Biochemist: What surface of the target does the binder cover?

Structural biologist: A mostly helical face with one loop, mixing hydrophobic patches with polar and basic side chains. The target is a putative transcriptional regulator from Eubacteriales, possibly just one domain of it. The binder, an 88-residue miniprotein, meets it with helices 2 and 3. All structures and binding effects here are computed, and none has been checked by experiment.

Biochemist: Here is the target: MKINNERLLLTMAKKNIYSFSQLSRESGVSKQTLSYIKNGKTCSIKTLNSISKALGVDVTEIIETD

And the starting binder: SYHVSKKQKKELKKAVKEIVSKAKDPIEKEDLEDNGNSVIDFADQGLAAAQFLVLEKMIKKIKNKEVKKAVKKFKKLLIKNGLIPPHQ

The predicted pose of the binder on its target:
Amino acid sequence: MKINNERLLLTMAKKNIYSFSQLSRESGVSKQTLSYIKNGKTCSIKTLNSISKALGVDVTEIIETD
Amino acid sequence: SYHVSKKQKKELKKAVKEIVSKAKDPIEKEDLEDNGNSVIDFADQGLAAAQFLVLEKMIKKIKNKEVKKAVKKFKKLLIKNGLIPPHQ
Repeated sequence: MKINNERLLLTMAKKNIYSFSQLSRESGVSKQTLSYIKNGKTCSIKTLNSISKALGVDVTEIIETD
Repeated sequence: SYHVSKKQKKELKKAVKEIVSKAKDPIEKEDLEDNGNSVIDFADQGLAAAQFLVLEKMIKKIKNKEVKKAVKKFKKLLIKNGLIPPHQ
């Protein structure tokens, strides 16, 4: 699964999550996993679900689309 | 395309450290440091402006004038280095 980082950043701003440290605390996803995502690497479905749940959005709002 | 040289990265990281030095709350310090470093990390993807928008939303809720002033200085450096456009 690949997250669209532009969509992720804009969603974080809309949902008042101001840093990847805050996202890590609220999602339970490690900072190292979030660093991987920031660098354009893929993530598991479990990680994607944890991030979208913390943001209060559906996964389709942050995943990469063709 | 946006490219951050080693010299530019050092200058920008110093500005982030200055922002963090003005904050008093440990959680605020952590979030400011992570956000500022993320602006630099995202520069090579052309997303420094998007990450900086998150920082601007964060500081709207911060009453610390010294933090706000340091973030304005960081913004000026980002513009000077061509990483975000000047706002009109």

Each mutant edits the binder that is the running best. I begin with Gln51Lys/Lys57Val in helix 3. Gln51 rests on target Leu9, while Lys57 touches target Ala13 and Tyr18 and hydrogen-bonds to the Ala13 backbone. Is this favourable or unfavourable for binding?

Structural biologist: Strongly unfavourable, by prediction. Lys51 adds contacts with target Phe20 and the Tyr18 backbone, but Val57 loses the hydrogen bond. That loss, or a charge placed among hydrophobic residues, could be responsible.

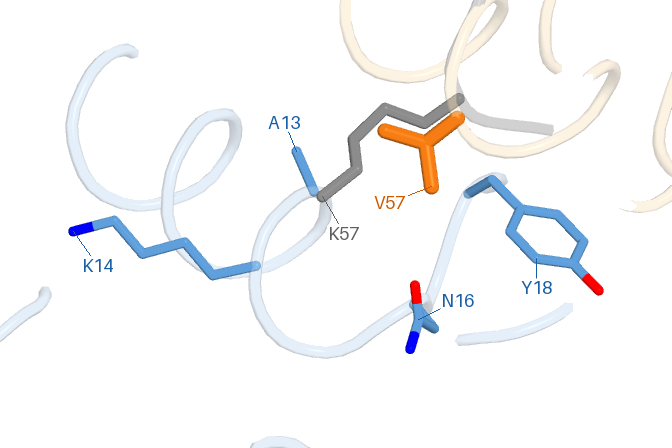
Lys57Val near target Ala13, Lys14, Asn16 and Tyr18, with the old side chain gray, the new one orange and target residues blue. In every panel, a dashed line is a polar contact in that particular model; a bond that most other predictions lack is treated as absent in the text.

Biochemist: In helix 2, Asp31 hydrogen-bonds to target Ser19 and pairs with Arg25, and Asp34 bonds to the backbone of target Phe20 and Ser21. Is Asp31His/Asp34Leu worth pursuing?

Structural biologist: No, it is predicted to bind far worse, and the complex cannot be modelled reliably. Both carboxylates are gone, and leucine's side chain cannot accept hydrogen bonds, so the polar anchoring probably fails.

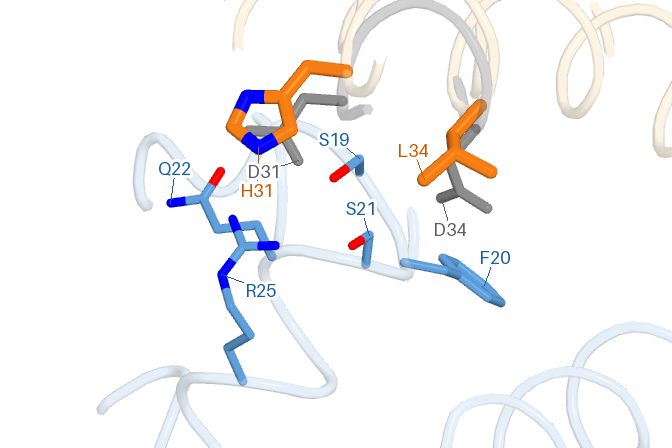
Asp31His and Asp34Leu beside target Ser19, Phe20, Ser21 and Arg25.

Biochemist: Met58 in helix 3 lies against target Tyr18. Is Met58Glu likely to make the binder stickier?

Structural biologist: No, likely much less sticky in the model. Glu58 still reaches Tyr18, though binder Asp34 loses its packing with target Ser19. A carboxylate is presumably a poor replacement for a nonpolar chain against that ring.

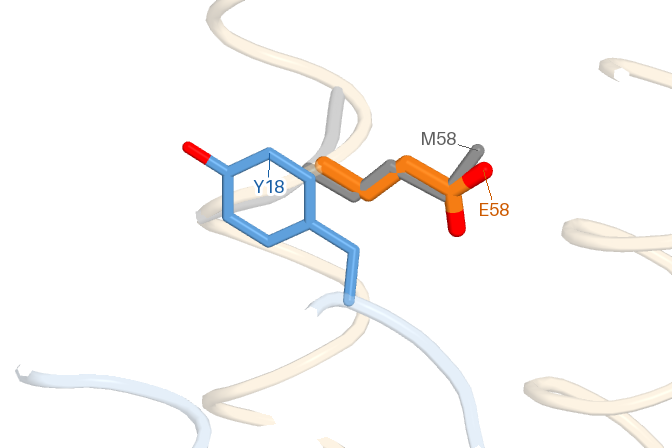
Met58Glu next to target Tyr18.

Biochemist: Next is Ile27Arg/Phe42Leu/Ala50Ile/Phe74Tyr. Ile27 grazes target Arg25, Phe42 touches target Asn5, Leu9, Phe20 and Lys38, and Ala50 meets target Leu9. Phe74, in helix 4, has no lasting contact. Would ordering this give me a better binder?

Structural biologist: Yes, a better one by prediction, and it becomes the running best. Ile50 spreads over target Glu6, Leu9 and Leu10, and binder Leu47 now reaches Leu9 too. Leu42 keeps target Leu9 and Lys38, Arg27 lies against Arg25 despite their like charges, and Tyr74 stays off the interface. Fuller hydrophobic packing may explain the gain, but no single edit can take credit.

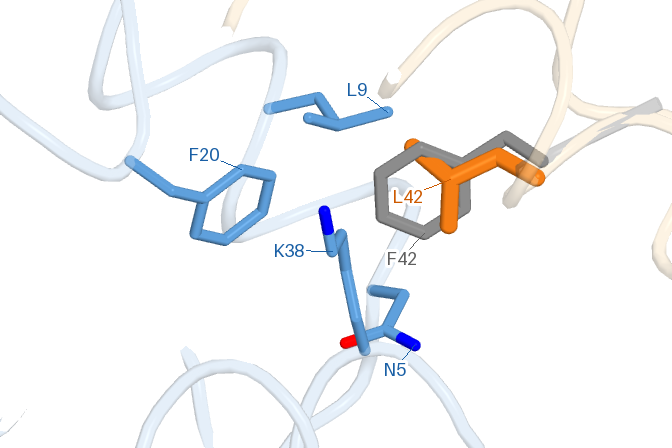
Phe42Leu among target Asn5, Leu9, Phe20 and Lys38.

Biochemist: Leu42 now sits on target Leu9 and Lys38, and Met58 on target Tyr18. Briefly, Leu42Ala/Met58Phe and binding?

Structural biologist: It is predicted to impair binding severely, with no dependable placement of the binder. Alanine may leave a cavity, or the rigid phenylalanine may crowd Tyr18.

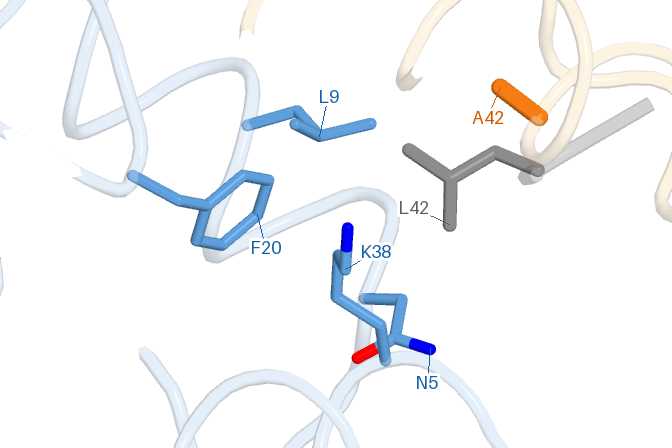
Leu42Ala with target Asn5, Leu9, Phe20 and Lys38.

Biochemist: Binder Ser38, in helix 2, touches target Phe20 and hydrogen-bonds to target Lys38. Is Ser38Ala favourable or unfavourable?

Structural biologist: Very unfavourable in the prediction. Ala38 keeps the Phe20 contact, and binder Lys61 settles against target Tyr18, but the bond to Lys38 disappears. Since only a hydroxyl is removed, that bond probably matters a great deal.

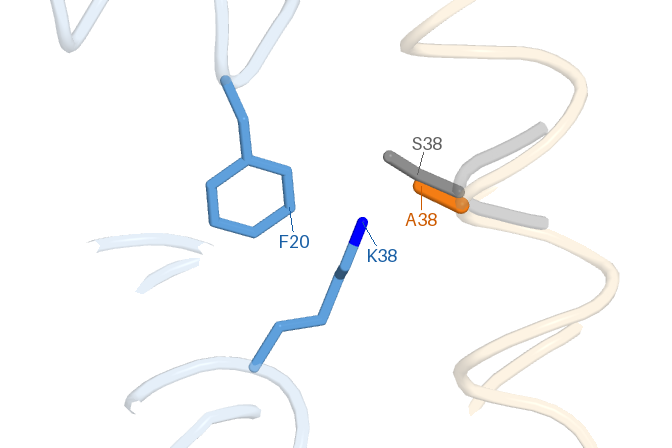
Ser38Ala beside target Phe20 and Lys38.

Biochemist: Leu47 covers target Asn5, Glu6 and Leu9. Lys57 lies along target Ala13 and Tyr18, bonding to Asn16 and the Ala13 backbone. Does Leu47Asn/Lys57Tyr merit pursuing?

Structural biologist: No, predicted binding is much weaker. Asn47 only skims its neighbours, and Tyr57 keeps the packing without the hydrogen bonds. Either loss could account for it.

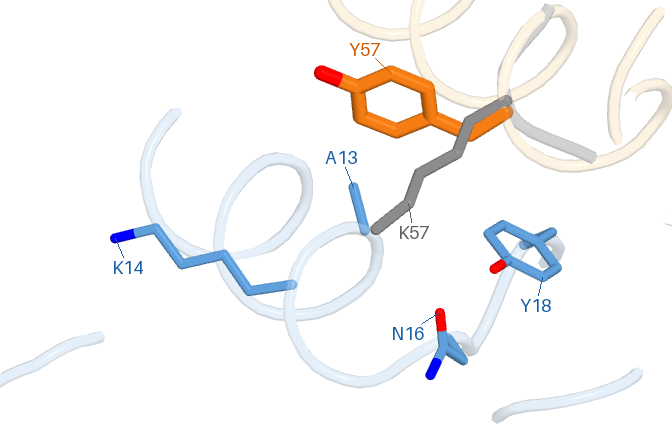
Lys57Tyr near target Ala13, Lys14, Asn16 and Tyr18.

Biochemist: Now Glu30Asn/Asp34His/Ser38Asp/Gln45Ile, all in helix 2. Glu30 forms salt bridges with target Arg25 and Lys31, Asp34 holds the target backbone, Ser38 bonds to target Lys38, and Gln45 to target Asn5 and the Lys38 backbone. Is it likely to be stickier?

Structural biologist: No, it is expected to be far less sticky, and no trustworthy complex emerges. Much of the polar network changes at once, which probably exceeds what the helix can tolerate.

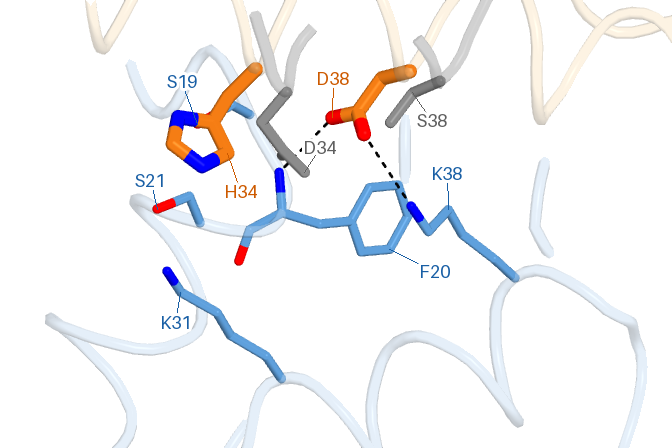
Asp34His and Ser38Asp with target Ser19, Phe20, Ser21, Lys31 and Lys38.

Biochemist: Arg27, in helix 2, lies against another positive charge, target Arg25. Would ordering Arg27Met get me a better binder?

Structural biologist: No, an equivalent one by prediction, so Arg27 stays. Met27 also leans on Arg25, and binder Lys61 gains contact with target Tyr18. The like charges apparently cost little, and the arginine seems inessential to the earlier gain.

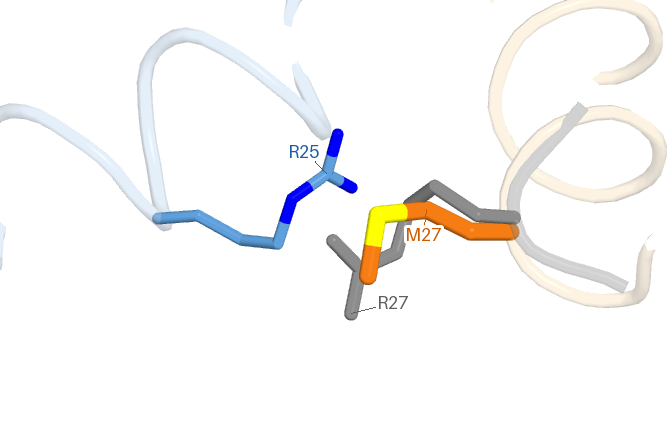
Arg27Met next to target Arg25.

Biochemist: Val54, in helix 3, touches only target Tyr18. In short, Val54Ile and binding?

Structural biologist: It improves predicted binding, giving a new running best. Ile54 reaches target Leu9 and Ala13 as well as Tyr18. The extra carbon probably fills a gap in this hydrophobic patch.

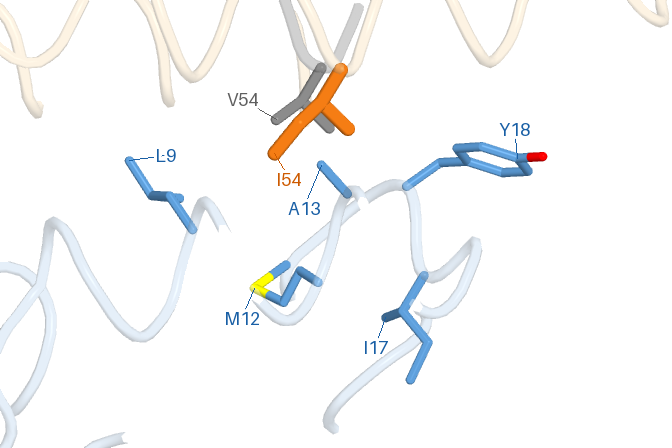
Val54Ile among target Leu9, Met12, Ala13, Ile17 and Tyr18.

Biochemist: Lys61, further along helix 3, just brushes target Tyr18. Is Lys61Glu favourable or unfavourable?

Structural biologist: Neither; it looks neutral in the model and is not kept. Glu61 is equally peripheral, which probably explains why reversing the charge matters so little.

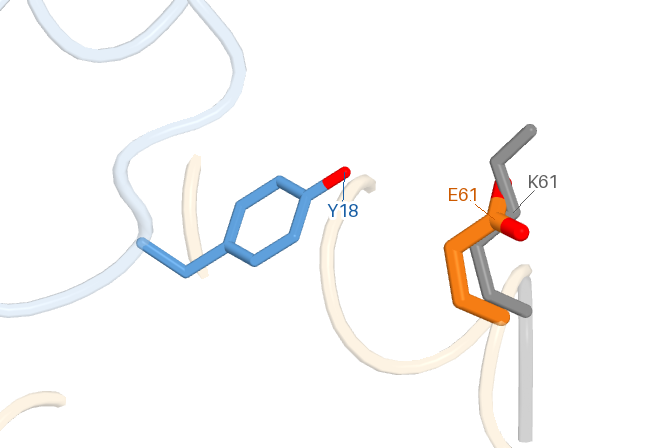
Lys61Glu near target Tyr18.

Biochemist: Ile54 nestles among target Leu9, Ala13 and Tyr18. Is Ile54Met worth following up?

Structural biologist: Not for binding, which is predicted to be about unchanged, so Ile54 remains. Met54 also reaches target Met12, and binder Gln51 bonds to the Tyr18 backbone. However, binder Asp31 and Asp34 loosen from target Ser19, and Lys57 loses its bond to Ala13. Gains and losses seem to cancel.

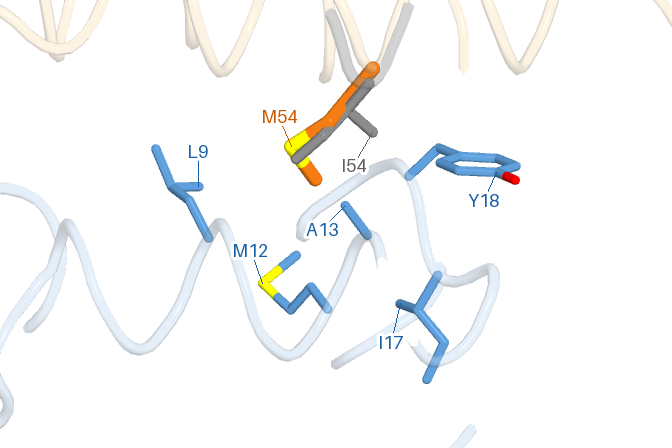
Ile54Met among target Leu9, Met12, Ala13, Ile17 and Tyr18.

Biochemist: Take Asp31Lys/Leu42Ala/Leu47Thr/Lys57His. Asp31 engages target Ser19 and Arg25, both leucines touch target Leu9, and Lys57 bonds to target Ala13 and Asn16. Should that make the binder stickier?

Structural biologist: No, far less sticky by prediction, and its position on the target is uncertain. Lys31 on the binder would face a like charge in target Arg25, and the smaller residues would cover Leu9 less well, but the causes cannot be separated.

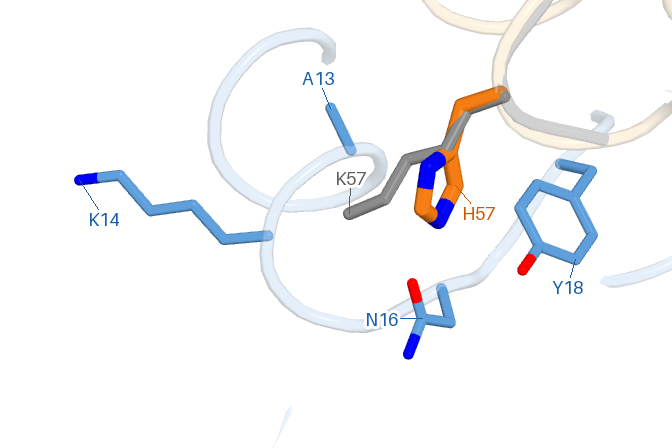
Lys57His, laid onto the earlier design's pose, near target Ala13, Lys14, Asn16 and Tyr18.

Biochemist: Leu47, early in helix 3, contacts target Asn5, Glu6 and Leu9. Would I get a better binder by ordering Leu47Gln?

Structural biologist: No, the prediction is a much worse one. Gln47 keeps Glu6 and Leu9 but loses Asn5. Binder Gln51 also slips off Leu9, and Asp34 loses packing with target Phe20. Leucine's branched, nonpolar shape probably helps seat the wider interface.

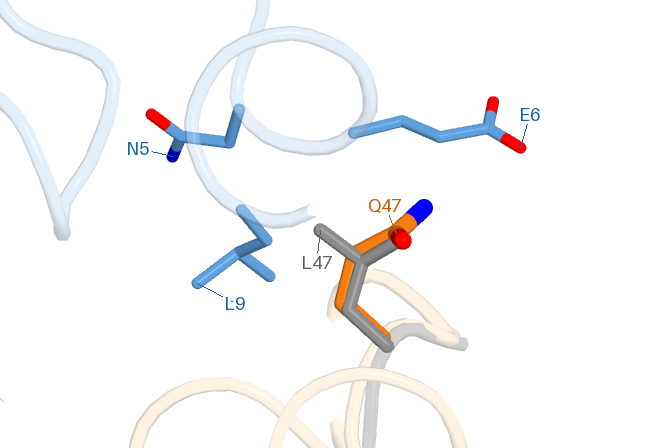
Leu47Gln beside target Asn5, Glu6 and Leu9.

Biochemist: Then Glu30Asp/Gln45Lys/Leu47Met/Lys61Ser. Glu30 pairs with target Arg25 and Lys31, Gln45 bonds to target Asn5 and Lys38, Leu47 covers target Leu9, and Lys61 grazes target Tyr18. Briefly, the effect on binding?

Structural biologist: It impairs predicted binding. Asp30 keeps the salt bridges and Met47 the leucine's contacts, while Ser61 drifts clear. Lys45 trades its predecessor's hydrogen bonds for contact with target Asn39, and binder Gln51 leaves Leu9. Those lost bonds are a plausible cause, though not an isolated one.

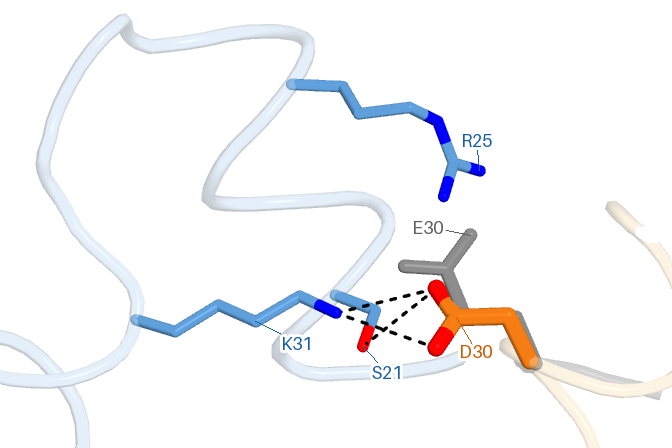
Glu30Asp with target Ser21, Arg25 and Lys31.

Biochemist: Asn35, in helix 2, bonds to the backbone of target Tyr18, and Ala49 makes no steady contact. Is Asn35Ser/Ala49Pro favourable or unfavourable?

Structural biologist: Favourable, as modelled, and it is the new running best. Ser35 makes the same bond and Pro49 stays off the target, so the contacts don't explain the gain. Serine may fit more easily, or proline may stiffen the start of helix 3.

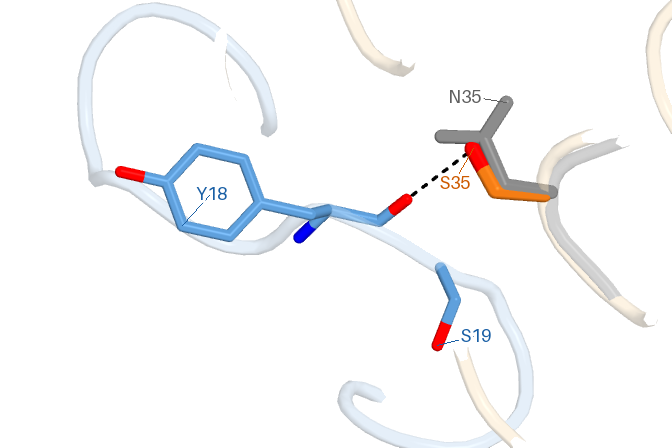
Asn35Ser beside target Tyr18 and Ser19.

Biochemist: Glu30 touches target Ser21 and bridges to Arg25 and Lys31. Is Glu30Asp alone worth pursuing?

Structural biologist: Not for binding; the prediction is essentially unchanged, and Glu30 stays. Asp30 retains the bridges and hydrogen-bonds to Ser21, while binder Lys57 loses its bond to target Asn16. Either acid seems to serve, which suggests the earlier mutant containing this edit suffered from its other changes.

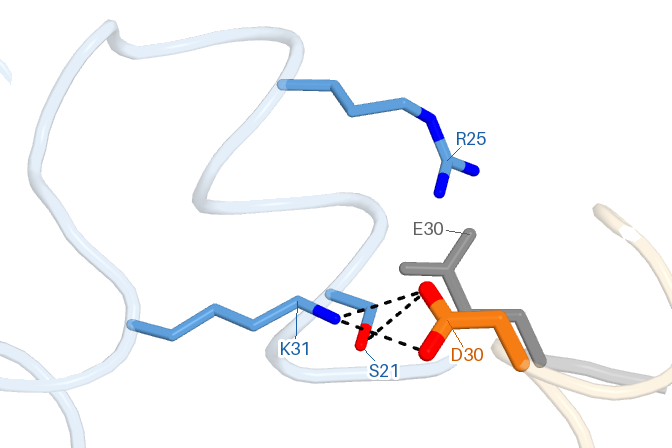
Glu30Asp with target Ser21, Arg25 and Lys31.

Biochemist: Consider Asp34Gln/Gln51Ala/Ile54Leu/Met58Asp. Asp34 grips the backbone of target Phe20 and Ser21, Gln51 and Ile54 touch target Leu9, and Ile54 and Met58 touch target Tyr18. Is it likely to be stickier?

Structural biologist: No, much less sticky by prediction, without a credible docked structure. Asp34 is replaced and an acid again faces Tyr18. Both resemble earlier setbacks, though neither is tested alone here.

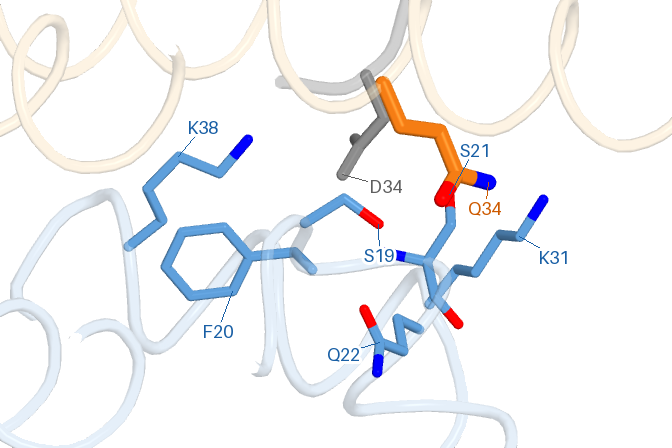
Asp34Gln, laid onto the earlier design's pose, near target Ser19, Phe20, Ser21 and Lys38.

Biochemist: What about Arg27Asp/Leu47Trp/Ile50Val/Lys57Leu? Arg27 leans on target Arg25, Leu47 and Ile50 span target Asn5, Glu6, Leu9 and Leu10, and Lys57 bonds to target Ala13 and Asn16. Would ordering it give me a better binder?

Structural biologist: No, a far worse one by prediction. Asp27 forms no stable pair with Arg25, Trp47 loses Asn5, Val50 loses Glu6, and Leu57 retains only target Tyr18. Binder Gln51 also leaves Leu9. Poorer packing and missing hydrogen bonds probably add up.

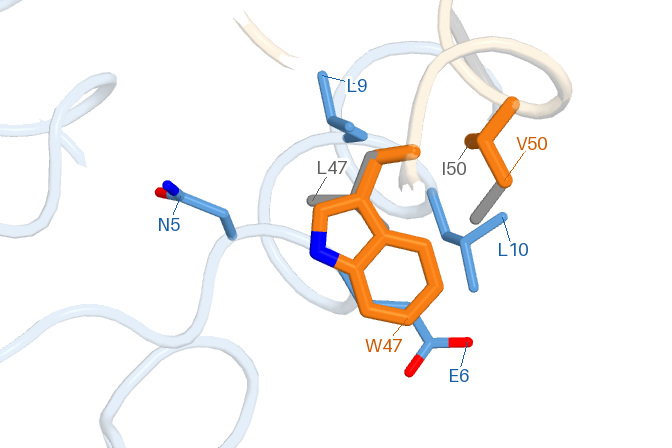
Leu47Trp and Ile50Val beside target Asn5, Glu6, Leu9 and Leu10.

Biochemist: Which design is best overall?

Structural biologist: The one carrying Ile27Arg/Asn35Ser/Phe42Leu/Ala49Pro/Ala50Ile/Val54Ile/Phe74Tyr. It is predicted to bind far better than the start, with a confidently modelled interface. Its sequence is: SYHVSKKQKKELKKAVKEIVSKAKDPREKEDLEDSGNSVIDLADQGLAPIQFLILEKMIKKIKNKEVKKAVKKYKKLLIKNGLIPPHQ

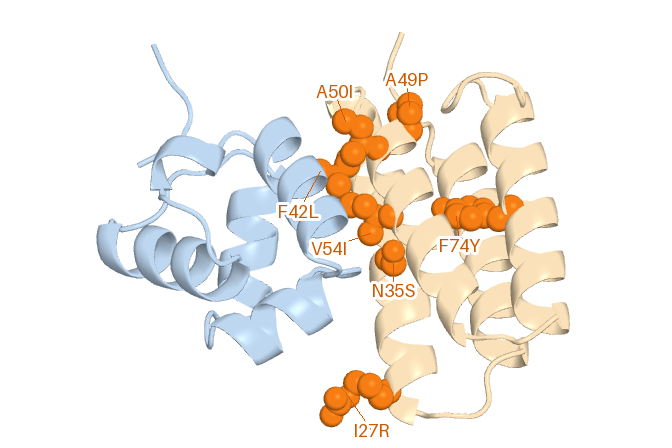
The final complex, with the target pale blue, the binder pale orange and side chains differing from the start as orange spheres.

Biochemist: So what does this target want from a binder?

Structural biologist: The predictions favour nonpolar cover over target Leu9, Leu10, Ala13 and Tyr18, supplied by binder Leu42, Leu47, Ile50, Ile54 or Met54, and Met58. Beside it they favour a polar network from helix 2. That means an acid at binder position 30 for target Arg25 and Lys31, Asp31 for target Ser19 and Arg25, and Asp34 and Ser35 for the target backbone. Binder Ser38, Asp41 and Gln45 surround target Lys38, while Lys57 in helix 3 bonds to target Ala13 and Asn16.

Single edits argue against removing the hydroxyl at binder position 38, putting glutamine at 47 or placing an acid at 58. Replacing Asp31, Asp34, Gln45 or Lys57, or shrinking Leu42, also looks risky, though that evidence comes only from combined edits. Binder positions 27 and 61, at the rim, appear more forgiving.